# Shaping a minibinder against HesB

A lone phenylalanine is the only aromatic residue in this binding site on HesB, an Fe-S cluster assembly protein from Actinomycetes. It lies on a strand that pairs with the fourth strand of a 65-residue minibinder.

Target sequence: MLTLTETATTVVKTIVEQDPNTEAAGLRINGEPGAPNLTVAVVAAPEAGDSVVEAEGAKVFLEENAAIALSDKTLDAEVGENGAVSFAIVDNA

Starting binder: SRLMAAVESWKRQLPGKGLLDASVRYDYNRDLYYARVRYIDPRGFTIENRLYENGMIRIIIWRPQ

Predicted starting complex, target first:
Amino acid sequence: MLTLTETATTVVKTIVEQDPNTEAAGLRINGEPGAPNLTVAVVAAPEAGDSVVEAEGAKVFLEENAAIALSDKTLDAEVGENGAVSFAIVDNA
Amino acid sequence: SRLMAAVESWKRQLPGKGLLDASVRYDYNRDLYYARVRYIDPRGFTIENRLYENGMIRIIIWRPQ
Repeated sequence: MLTLTETATTVVKTIVEQDPNTEAAGLRINGEPGAPNLTVAVVAAPEAGDSVVEAEGAKVFLEENAAIALSDKTLDAEVGENGAVSFAIVDNA
Repeated sequence: SRLMAAVESWKRQLPGKGLLDASVRYDYNRDLYYARVRYIDPRGFTIENRLYENGMIRIIIWRPQ
């Protein structure tokens, strides 16, 4: 199961708060079988079959292949330059 | 050319769906090459995914303007 750092929970909540109908909003991560490539979107709700990772009000939705690929990883975050937010996916310690 | 394979995979996943660019780049601070894709999601966020040659993944998101 993907783990979120305290910083990552704060950052995810911040980026989704810009949508006035954001009660179910989260960061959705998509993958493909056998590929390290991921795509990401800010979404209003999970899609059917998504794994939902929720921590302190932050929501991350994982497409099936992404859930497998990230099962032993940690999502960390930092505030980037020029108002950008940045995430890193790292191995669990 | 695992990085070029990643670039080609993103181009297949994102055709006509807000793709801005995809290429291999160099990160001076980390001294690593990485595959980069940038695109705009349906809500207008600009998203940059990076897959580094050592396997590290970074995701950068900008708010809509």

All structures and binding effects here are computed, not measured. Each trial changes the binder and is compared with the parent sequence, the best design up to that point.

## D41F

How does phenylalanine fare in the binder's second strand? Predicted affinity falls sharply with D41F. Asp41 rests against target Ala41 and hydrogen-bonds to the backbone of target Val42. The variant cannot be placed reliably on the target, so its contacts offer no explanation.

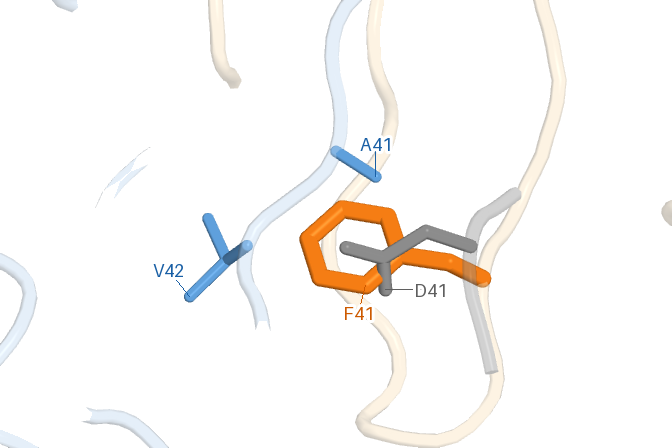
D41F beside target Ala41 and Val42, with the old side chain gray, the new one orange and target residues blue. Here and below, any dashes link polar atoms that lie close in one sampled model; the text goes by what most predictions agree on, which may be fewer bonds.

## R58S and R63N

What happens when two arginines become smaller polar residues? Together, R58S and R63N are predicted to diminish binding. In strand four, Ser58 gives up a salt bridge to target Glu78 and a hydrogen bond to target Ser86. Loop residue Asn63 hydrogen-bonds to target Gln18 instead of packing against it. The lost salt bridge may matter, but neither change is isolated.

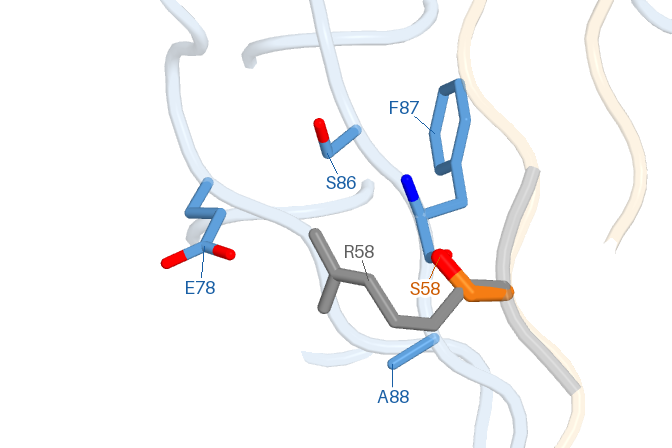
R58S with target Glu78, Ser86, Phe87 and Ala88.

## D41L

Can leucine stand in for the binder's Asp41? The modelled interaction gets much weaker with D41L. Leucine still touches target Ala41 but cannot hydrogen-bond to target Val42, and binder Ile61 loses contact with target Ile15. Both larger, nonpolar replacements fare badly, suggesting a need for something small and polar.

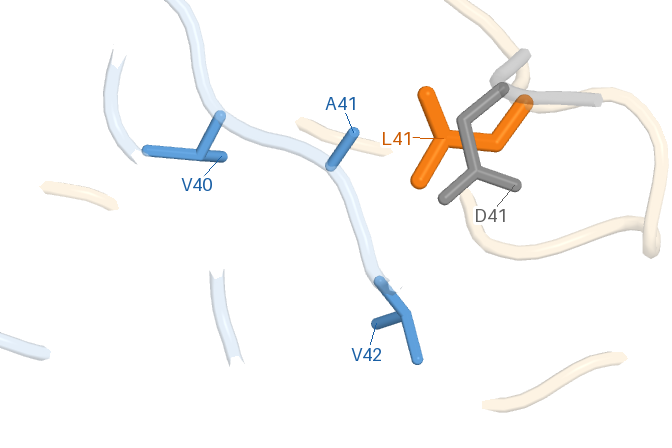
D41L against target Val40, Ala41 and Val42.

## I57E

Does a negative charge suit strand four? I57E is expected to reduce affinity. Glutamate keeps isoleucine's packing and backbone hydrogen bond with target Ile89, while binder Ile61 parts from target Ile15. A charged group is probably a poor neighbor for the target's nonpolar Ile89.

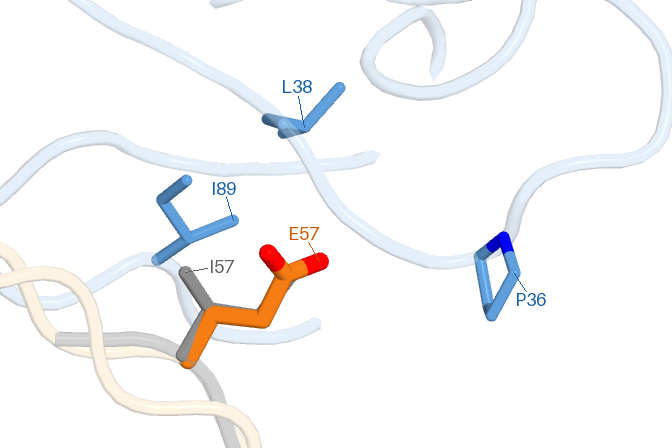
I57E near target Pro36, Leu38 and Ile89.

## I57R

What about a positive charge there? Predicted affinity falls with I57R. Arginine retains the contacts with target Ile89, touches target Leu38 and hydrogen-bonds to the backbone of target Pro36. These additions may not repay the cost of drawing a charge out of water.

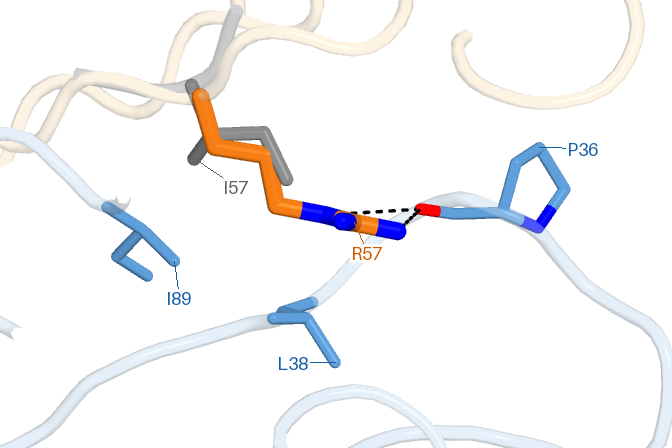
I57R near target Pro36, Leu38 and Ile89.

## Y39T and N49V

How do branched side chains fare in strands two and three? Y39T with N49V leaves predicted affinity about level, so the parent sequence stays. Hydrogen bonds from binder Tyr39, Asn49 and Asp41 to the target backbone disappear. Thr39 finds no steady partner, but Val49 meets target Val40, and such packing may offset the losses.

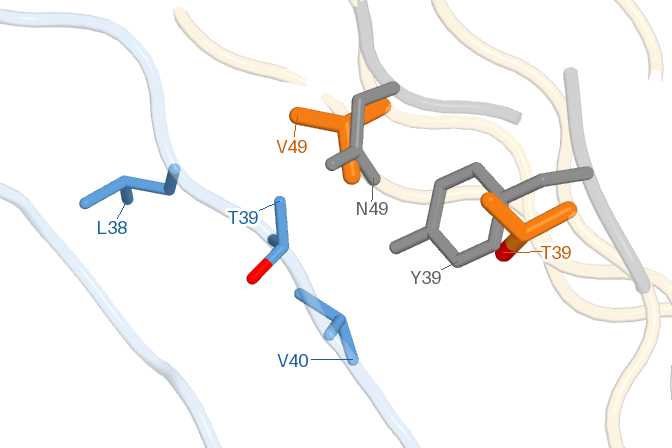
N49V and Y39T alongside target Leu38, Thr39 and Val40.

## Q13R

What does arginine do at position 13 of the binder's helix? Modelled binding is essentially unchanged by Q13R, which is not kept. Glutamine simply leans on target Glu32, whereas arginine adds a salt bridge to it and hydrogen bonds to the backbone of target Asn30 and Asn37. Competition from water may leave these bonds little net value.

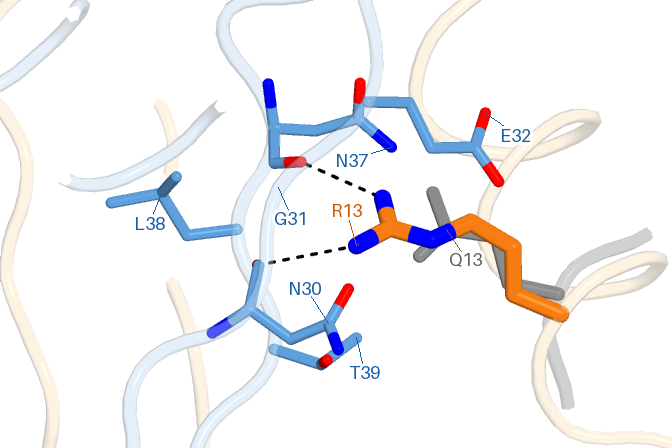
Q13R with target Asn30, Glu32 and Asn37.

## R43W and I59V

What follows from a bulkier loop residue and a smaller one in strand four? R43W with I59V is predicted to diminish binding greatly. Trp43 replaces the salt bridge to target Asp19 with packing on target Asp19 and Val42, plus a hydrogen bond to the latter's backbone. Val59 preserves the contacts with target Val40 and Phe87, but binder Ile61 leaves target Ile15. Either change could be responsible.

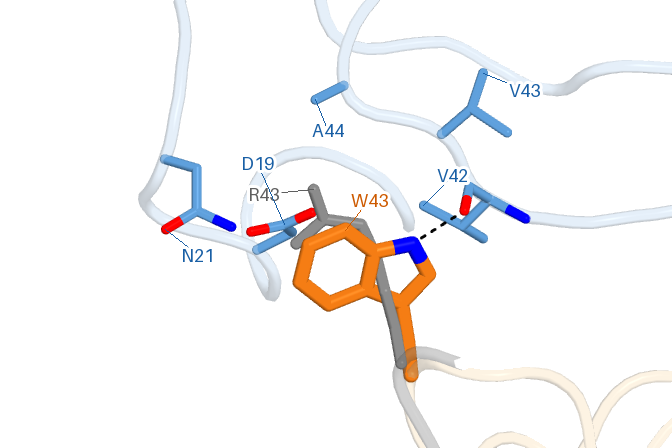
R43W among target Asp19, Val42 and Val43.

## A6R

How does a long side chain fare early in the helix? Predicted affinity rises with A6R, which enters the parent sequence. Arg6 keeps alanine's packing and backbone hydrogen bond with target Asn37 and also reaches target Pro36. Binder Ser9 gains a hydrogen bond to target Glu32. Fuller engagement of this target loop is a plausible cause.

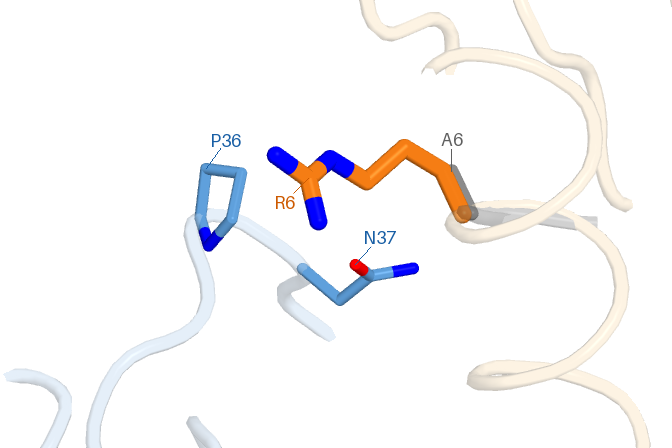
A6R beside target Pro36 and Asn37.

## R43L and N49V

What if two polar residues turn nonpolar? The modelled interaction gets stronger with R43L and N49V, and both are carried forward. Leu43 gives up the salt bridge to target Asp19 and lies against target Val42 and Val43. Val49 loses the hydrogen bond to target Leu38's backbone and only grazes the surface. Leucine's fit with the valines may explain the gain, though the credit cannot be divided.

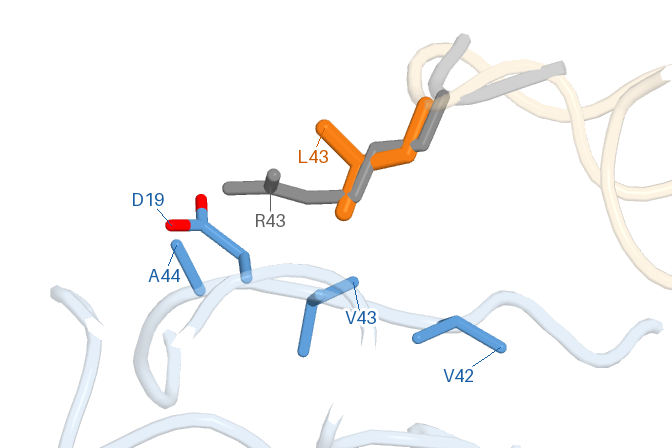
R43L with target Asp19, Val42 and Val43.

## R6S and I57V

Can positions 6 and 57 take shorter side chains? R6S with I57V makes little difference to expected affinity, and neither is adopted. Ser6 exchanges packing for another hydrogen bond to target Asn37. Val57 loses target Leu38 but holds target Ile89, suggesting that a smaller nonpolar residue can serve here.

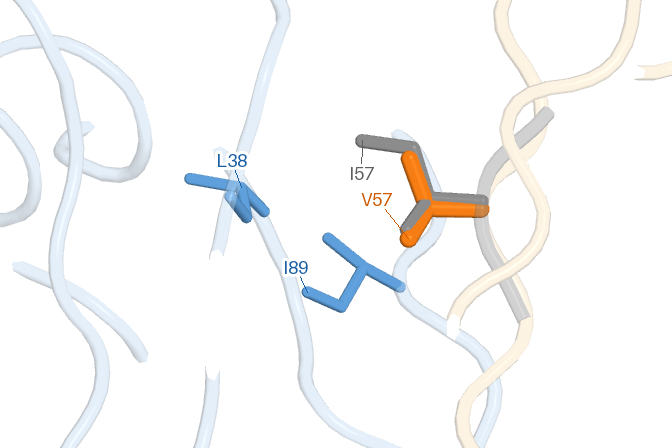
I57V near target Leu38 and Ile89.

## W10F

Does the helix need its tryptophan? Predicted binding holds roughly steady with W10F, and the parent sequence keeps Trp10. Phenylalanine cannot donate tryptophan's hydrogen bond to the backbone of target Leu38, but it stays against target Asn37 and adds target Thr39. Aromatic packing appears sufficient.

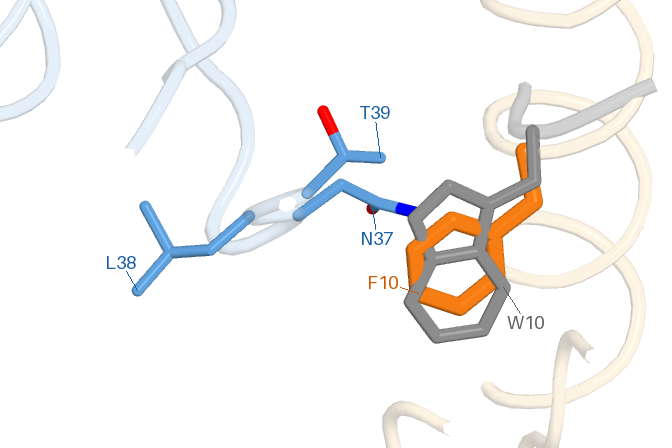
W10F against target Asn37, Leu38 and Thr39.

## W10Y and L51F

How does tyrosine there combine with phenylalanine in strand three? W10Y with L51F is expected to reduce affinity severely. Tyr10 retains the hydrogen bond to target Leu38, but Phe51 only brushes target Asn37, where leucine sits snugly. Binder Arg6 also loses its hold on that asparagine. The new rings may disturb the fit of this target loop, but their effects are not separated.

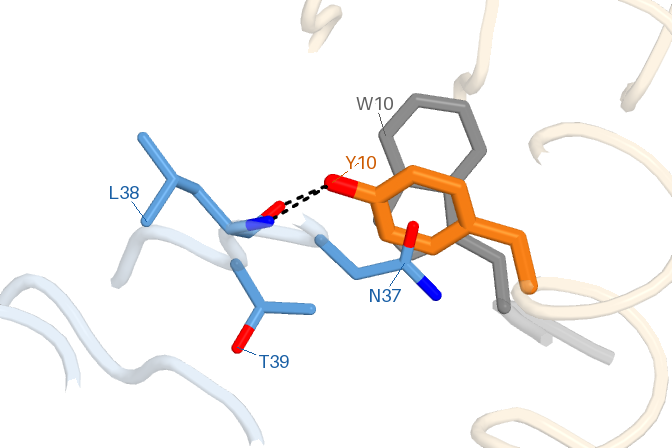
W10Y against target Asn37, Leu38 and Thr39.

## L43F

Does a ring suit the binder's loop at position 43? The modelled interaction gets weaker with L43F. Phenylalanine extends leucine's contact with target Val42 and Val43 to Ala44, yet binder Ile47 loses target Val40 and binder Ile59 loses target Ile89. Extra bulk here may loosen packing elsewhere.

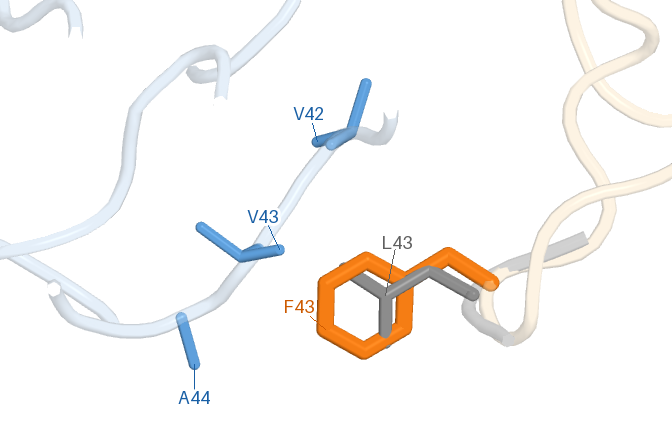
L43F beside target Val42, Val43 and Ala44.

## R63P

What does proline do in the loop after strand four? R63P is predicted to boost binding and joins the parent sequence. Arginine's hydrogen bond to the backbone of target Thr14 goes, while proline keeps target Gln18 and adds target Ile15. Binder Ile61 shifts from target Phe87 to Val42. A compact, rigid ring may settle the tail against the target's helix.

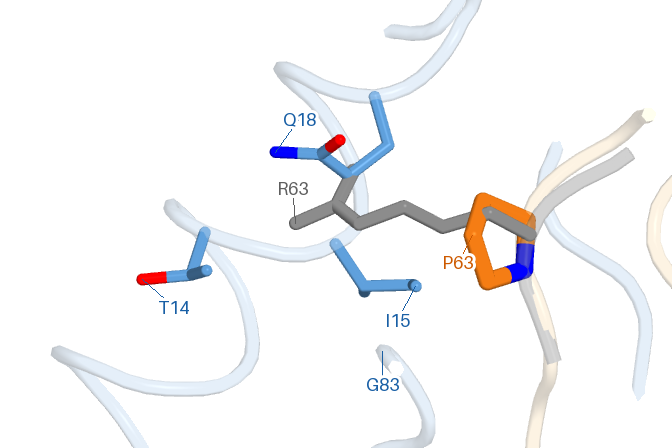
R63P with target Thr14, Ile15 and Gln18.

## I60Q and I61S

Can strand four exchange two isoleucines for polar residues? Predicted affinity falls when I60Q and I61S are combined. Ile60 hardly reaches the target, whereas Gln60 hydrogen-bonds to target Ser86, and binder Arg58 loses its own bond there. Ser61 keeps backbone pairing with target Val85 but loses the packing on target Ile15 and Val42. Uncovering that nonpolar patch is a plausible cost, although neither change is tried alone.

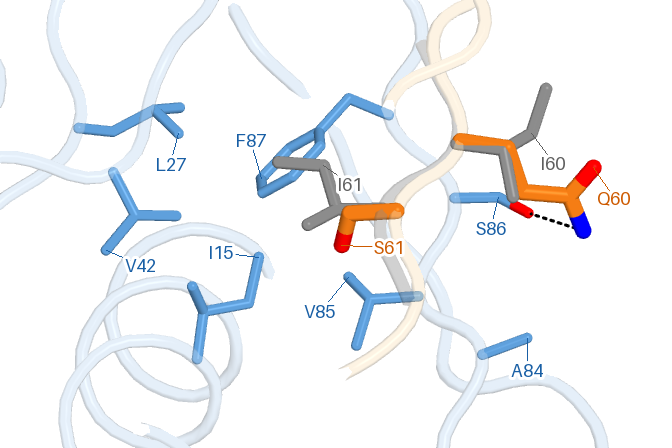
I61S and I60Q among target Ile15, Val42, Val85 and Ser86.

## L43N and F45N

How do asparagines fare in the loop and at the start of strand three? L43N with F45N is expected to reduce affinity. Asn43 trades packing on target Ala24 and Val43 for a hydrogen bond to target Val42's backbone. Phe45 spans target Ile15, Gln18, Asp19 and Val42, whereas Asn45 merely skims the valine. The pair probably sacrifices too much nonpolar contact.

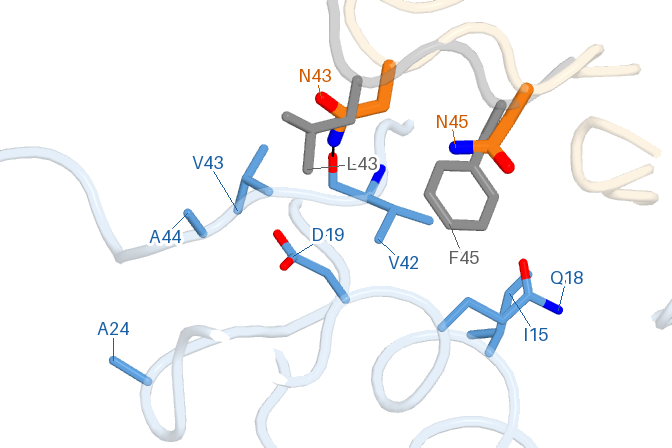
L43N and F45N near target Ile15, Ala24, Val42 and Val43.

## The design with A6R, R43L, N49V and R63P

The best design overall carries these four changes. Its predicted binding is far stronger than that of the starting binder, and its interface is modelled with confidence.

Final binder: SRLMARVESWKRQLPGKGLLDASVRYDYNRDLYYARVRYIDPLGFTIEVRLYENGMIRIIIWPPQ

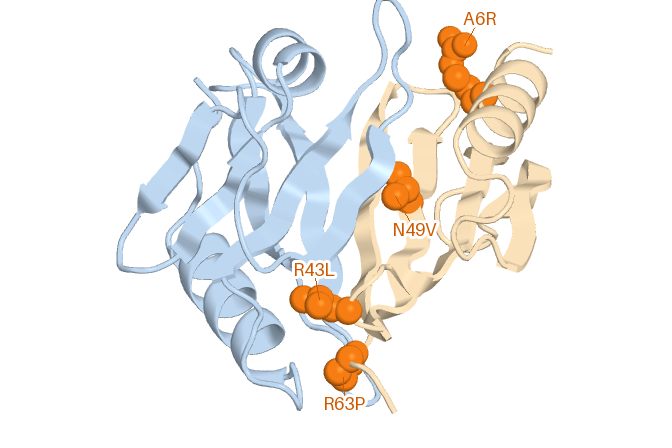
The final complex, with the target pale blue, the binder pale orange and the side chains from A6R, R43L, N49V and R63P as orange spheres.

## What HesB wants from a binder

The predictions favor a strand whose backbone at positions 57, 59 and 61 pairs with target Ile89, Phe87 and Val85, with nonpolar side chains at those binder positions and Arg58 reaching target Glu78. Around target Ile15, Val42 and Val43, they favor nonpolar cover from binder Leu43, Phe45 and Pro63, next to the small, polar Asp41.

At the target's Pro36 and Asn37, arginine is preferred to alanine at binder position 6, though serine may also serve. Position 10 accepts tryptophan or phenylalanine.

The predictions argue against bulky nonpolar residues at binder position 41, a charge at 57 and aromatic rings at 43. They also disfavor the pairs tried at 58 and 63, 10 and 51, 60 and 61, and 43 and 45. Extra hydrogen bonds or salt bridges alone do not reliably raise predicted affinity.